Mutating a minibinder against a YopX family protein

The target was a YopX family protein from Robinsoniella.

Target sequence: MKVGANMRQIIFRGKQIGTGKWIQGYLFRIWDRAYILWGTCNDIPCRIEVEPETVCQGTGLKDKNDKEIYEGDIFVMNDPRLKHTVEWHDTGFMGKQHGTYGSYVGLSHWRDKIVVIGNVHDN

Starting minibinder: MKKEALKLLLKLIKENGLEEKAEEKEFDDFSPEMQEFAKEIVENAEEMSEEIFASLIGGIAKGSPNFLIAIYKSLEKLIEEN

This is the structural model for those sequences.
Amino acid sequence: MKVGANMRQIIFRGKQIGTGKWIQGYLFRIWDRAYILWGTCNDIPCRIEVEPETVCQGTGLKDKNDKEIYEGDIFVMNDPRLKHTVEWHDTGFMGKQHGTYGSYVGLSHWRDKIVVIGNVHDN
Amino acid sequence: MKKEALKLLLKLIKENGLEEKAEEKEFDDFSPEMQEFAKEIVENAEEMSEEIFASLIGGIAKGSPNFLIAIYKSLEKLIEEN
């Protein structure tokens, strides 16, 4: 990352502690805790504590239903039996096919076929 | 990391036209809540990658410009003391 050059807004989400609801915004980490910051409360961003293990970086890409694709998302394409999980691979986020070793598909190339059906942290 | 974070904060202050406001304010002029949160961000800036920190500060600049100034003042003081 180059400060200033590639500093676009990076959106994260995490599951709010207590409710389990997905909350999205800017990430702030302190020790073993994580917060999502969004909006403004009395001249300070509102902050919501989330489960640190559930923090997922947005890829900046949307699936065919205009749903934002996040790290850890599970998706299918034409064959609903073939699931993929979004993870960082080499230089970018890719979809790793379940039940294989090292089979990846590019998210940007296939976005018109991608349907997000869940995330590894959904339960 | 601290000097790079300070350069980013100053850049955003300039881009948002906040230089005069930043010079008029002292860190102690901000609310206790703002002072505390600003210190938390500055003290934990190295716990985040440069990319994540920049995204956080960029979001703050858009929504909470007074808080951006408080963060800048907190970090400036920390660097001068070290």

All structures and binding effects described here were computed, not measured.

The first round tried F67Y in helix 5 of the binder, where the phenylalanine rested against the target's I44 and P45. The mutation was predicted to destabilize the complex, so the starting design remained the parent. The tyrosine kept both neighbors, but the binder's M34 lost the target's D43 and I44, amid other shifts. The added hydroxyl may have been awkward to accommodate beside this nonpolar patch.

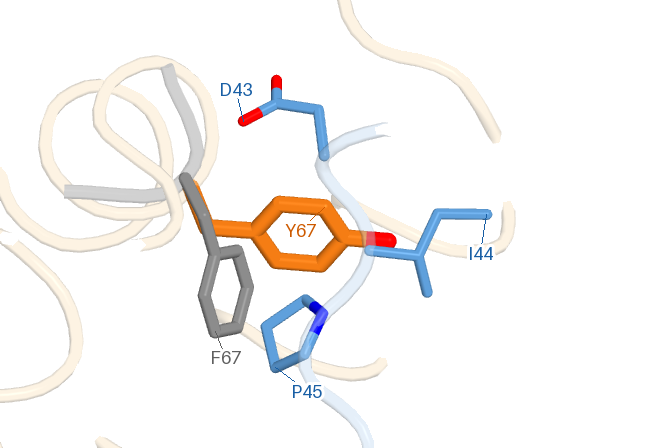
F67Y near the target's D43, I44 and P45, with the old side chain in gray, the new one in orange and target residues in blue. These views use one predicted model apiece and draw its polar contacts as dashes; the text goes by what most predictions agree on, which may be fewer bonds.

Round two made E50D in helix 4, shortening a glutamate that had no consistent contact with the target. Predicted stability was essentially unchanged, and the parent stayed. The aspartate found no lasting partner either, so there was probably little to gain or lose.

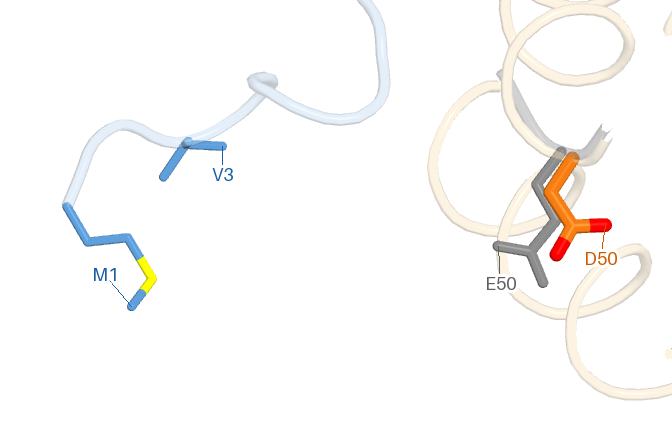
E50D with the target's M1 and V3.

Next came S55M, also in helix 4. The serine lay against the target's I10 and hydrogen bonded to its backbone. This change was predicted to destabilize the complex and was dropped. Methionine touched the target's I10 and F12 but gave up the hydrogen bond, and the extra nonpolar contact apparently did not make up for it.

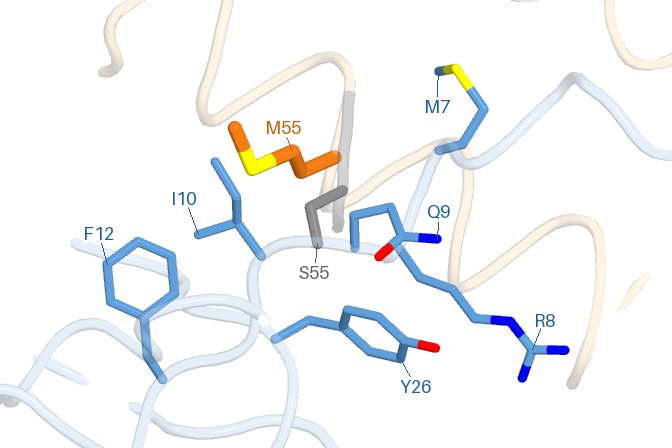
S55M among target residues including Q9, I10 and F12.

In round four, E51D shortened a helix 4 glutamate that leaned on the target's I10. The prediction hardly moved, and the mutation was not kept. Aspartate only grazed I10, which suggests that the original contact had contributed little.

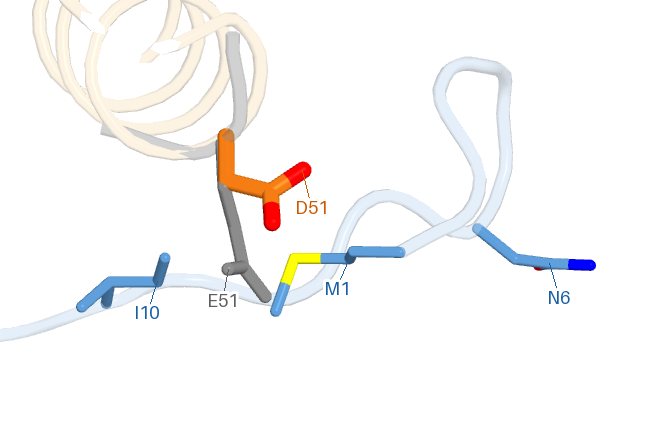
E51D with the target's M1, N6 and I10.

A54Y then put a large ring in place of a helix 4 alanine that just brushed the target's M7. The complex was predicted to be about as stable as before, leaving the parent in place. For all its size, the tyrosine also only skimmed M7, so the added bulk seemed to find no useful surface.

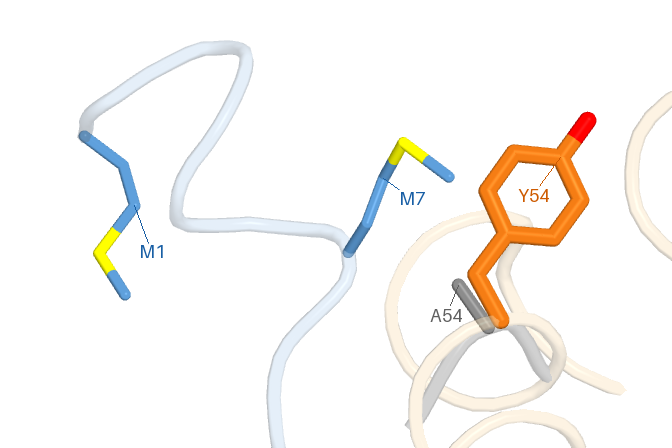
A54Y with the target's M1 and M7.

Round six moved to helix 3 with F37W. This phenylalanine nestled among the target's F28, L37, I44 and R47. Tryptophan was predicted to destabilize the complex and was discarded. It held on to F28 and R47 but lost the target's L37 and I44, probably because the larger ring could not settle into the same space.

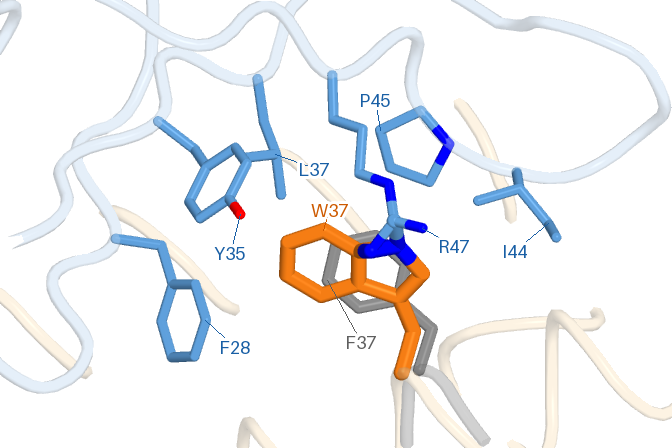
F37W among target residues including F28, L37, I44 and R47.

Round seven tried G63I at the end of helix 4, where the glycine's backbone hydrogen bonded to the target's T40. The predicted effect on stability was neutral, and glycine stayed. Isoleucine reached the target's P45 but lost the bond to T40. Nearby, the binder's S64 gained a hydrogen bond to the backbone of the target's D43, while its F67 slipped off the target's I44. These gains and losses may have roughly canceled.

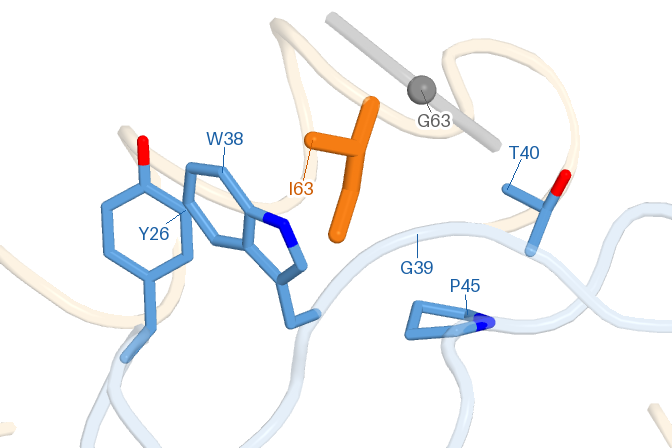
G63I near the target's Y26, W38, G39, T40 and P45.

G63L replaced the same glycine, whose link to the target was that backbone bond with T40. Leucine was predicted to stabilize the complex, and this design became the parent. The new side chain fitted against the target's Y26, W38, G39 and P45 with the T40 bond intact, and the binder's I60 reached the target's L37. The shifts at S64 and F67 matched those seen with isoleucine, so the difference more likely came from shape. Leucine branches farther from the backbone, which may have let it fill a hollow that isoleucine could not.

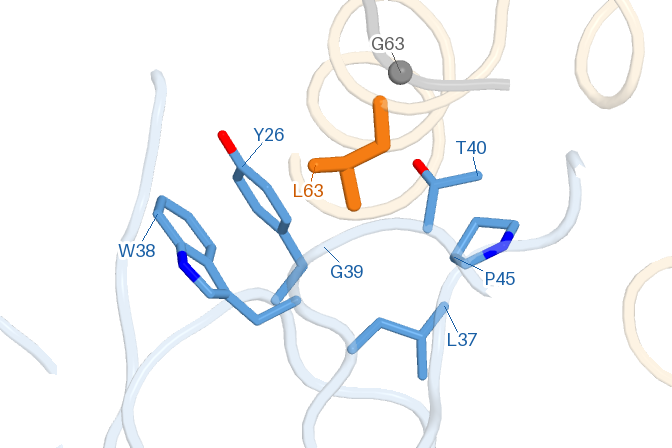
G63L among the target's Y26, L37, W38, G39, T40 and P45.

Round nine introduced I52Q in helix 4, replacing an isoleucine that sat against the target's F12 and L27. A more stable complex was predicted, and the mutation joined G63L in the parent. Glutamine touched the target's M1 instead, and the binder's L63 picked up the target's L37. However, L63 lost its bond to T40, and the binder's S55 lost both its hydrogen bond and its packing with the target's I10. The contacts do not readily explain the gain.

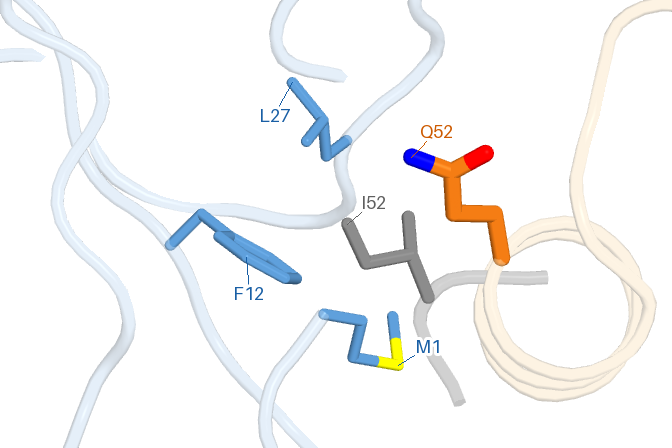
I52Q with the target's M1, F12 and L27.

In round ten, N66K changed a helix 5 asparagine that hydrogen bonded to the target's D43. It was predicted neither to stabilize nor to destabilize the complex appreciably, and was set aside. Lysine formed a salt bridge with D43 and the binder's L63 regained its T40 bond, but the binder's S64 lost a hydrogen bond to D43. One polar interaction seems to have been traded for another of similar worth.

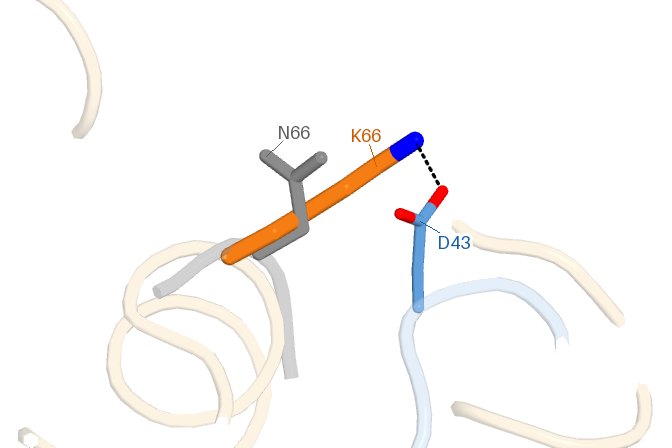
N66K with the target's D43.

L56I followed, at a helix 4 leucine that rested on the target's F28 in the parent. The swap was predicted to destabilize the complex, so leucine was retained. Isoleucine left F28 and touched the target's Y26 and L37 instead. Losing the aromatic partner may have been costly, and branching close to the backbone also tends to suit a helix less well.

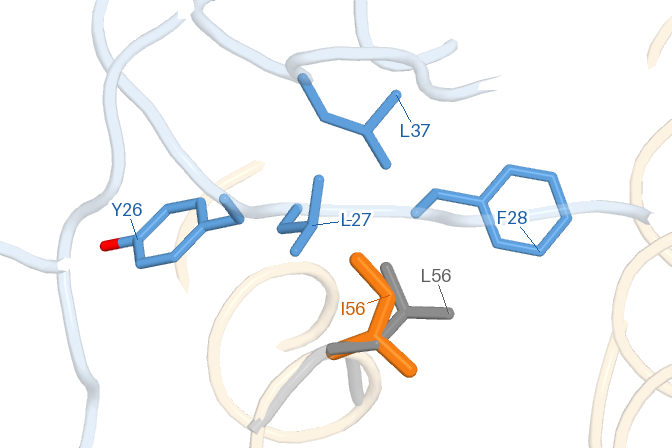
L56I among the target's Y26, L27, F28 and L37.

Round twelve made S55N. In the current parent, this serine touched only the target's M1. Asparagine was predicted to stabilize the complex and was carried forward alongside I52Q and G63L. It restored both the packing against the target's I10 and the hydrogen bond to that residue's backbone. The longer polar side chain probably spanned a gap that serine no longer bridged.

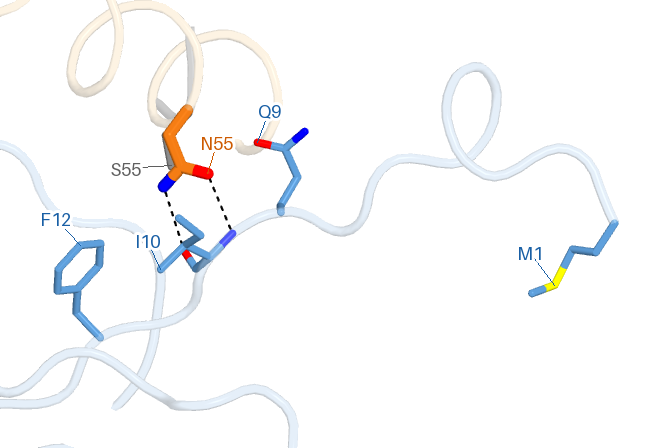
S55N with the target's M1, Q9, I10 and F12.

I41V trimmed a helix 3 isoleucine that contacted the target's F28. Predicted stability stayed about level, and the parent was unchanged. Valine still reached F28, with some reshuffling elsewhere around the target's G39, T40 and D43. The missing carbon was apparently not needed for this contact.

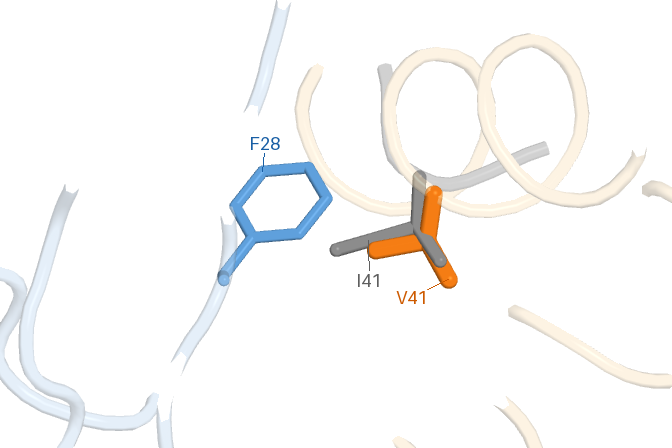
I41V with the target's F28.

Round fourteen tried N55I, replacing the asparagine that lay against the target's I10 and bonded to its backbone. The complex was predicted to be destabilized, and asparagine stayed. Isoleucine met the target's M1, V3 and F12 but left I10. Although new contacts appeared elsewhere, the binder's F37 lost the target's L37, and its I41 lost the target's F28. As with methionine, a side chain unable to make the hydrogen bond seemed a poor fit here.

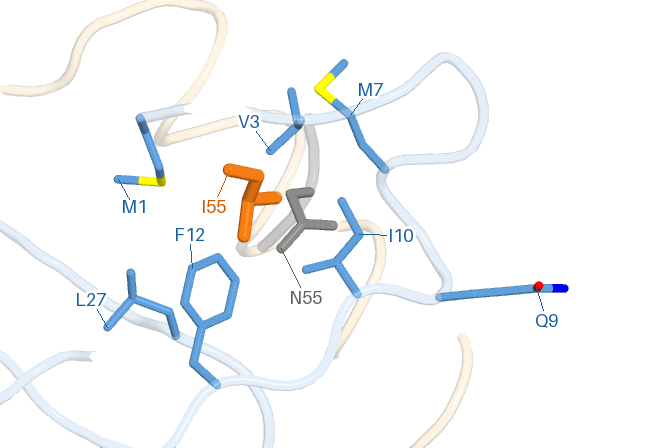
N55I among target residues including M1, V3, I10 and F12.

N66K was then tried on the parent containing S55N, where N66 still hydrogen bonded to the target's D43. The predicted complex was about as stable as its parent, and the mutation was not adopted. Lysine again made the salt bridge while the binder's S64 lost a bond to D43. Even with an added hydrogen bond from the binder's N44 to the backbone of the target's R29, the exchange appeared to be even.

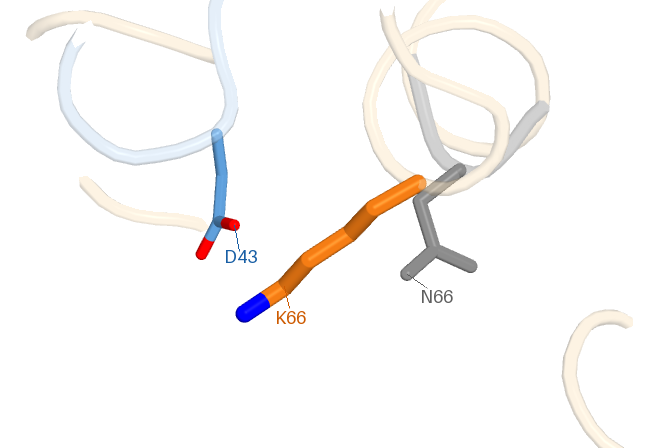
N66K on the later parent, with the target's D43.

Round sixteen made N66Q, lengthening the same partner of the target's D43. Little change in stability was predicted, and the parent stood. Glutamine made no persistent target contact, and the binder's E33 and F37 both lost the target's I44. Gains elsewhere, including hydrogen bonds to the target's R29 and T40, may have compensated, or position 66 may simply have mattered little.

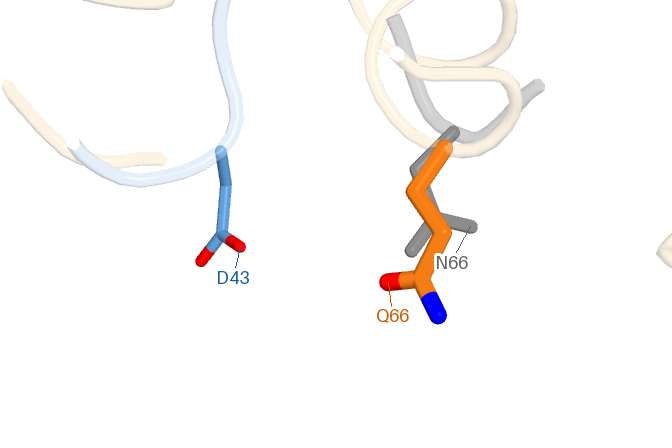
N66Q with the target's D43.

The best design overall carried I52Q/S55N/G63L. Its complex was predicted to be far more stable than the starting one, and its interface was modeled with confidence.

Final minibinder: MKKEALKLLLKLIKENGLEEKAEEKEFDDFSPEMQEFAKEIVENAEEMSEEQFANLIGGIAKLSPNFLIAIYKSLEKLIEEN

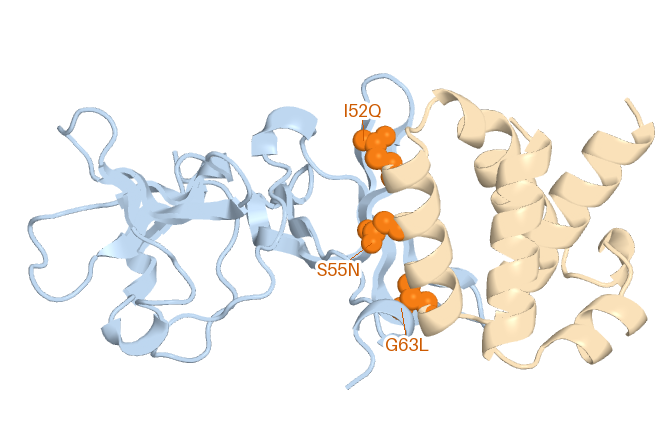
The whole final complex, with the target in pale blue, the binder in pale orange and the I52Q/S55N/G63L side chains as orange spheres.

For this target, the predictions favored well-fitted nonpolar side chains against the strands bearing Y26, F28, L37, I44 and P45. On the binder, that meant phenylalanine at 37 and 67 and leucine at 56 and 63, with the last nestled against the target's Y26, L37, W38 and P45. Position 41 accepted isoleucine or valine against the target's F28. The binder's M34, M48 and I60 and a salt bridge from its E40 to the target's R47 also lined the interface, though none was tested by mutation.

At binder position 55, the predictions favored a polar side chain able to reach the backbone of the target's I10, which asparagine did once glutamine occupied position 52. That glutamine was itself preferred over isoleucine, despite having no steady target contact in the final model. The substitutions tried at 50, 51, 54 and 66 made little predicted difference, even when they added a salt bridge. The changes to avoid, by these predictions, were larger rings at 37 or 67, isoleucine at 56, and nonpolar side chains at 55.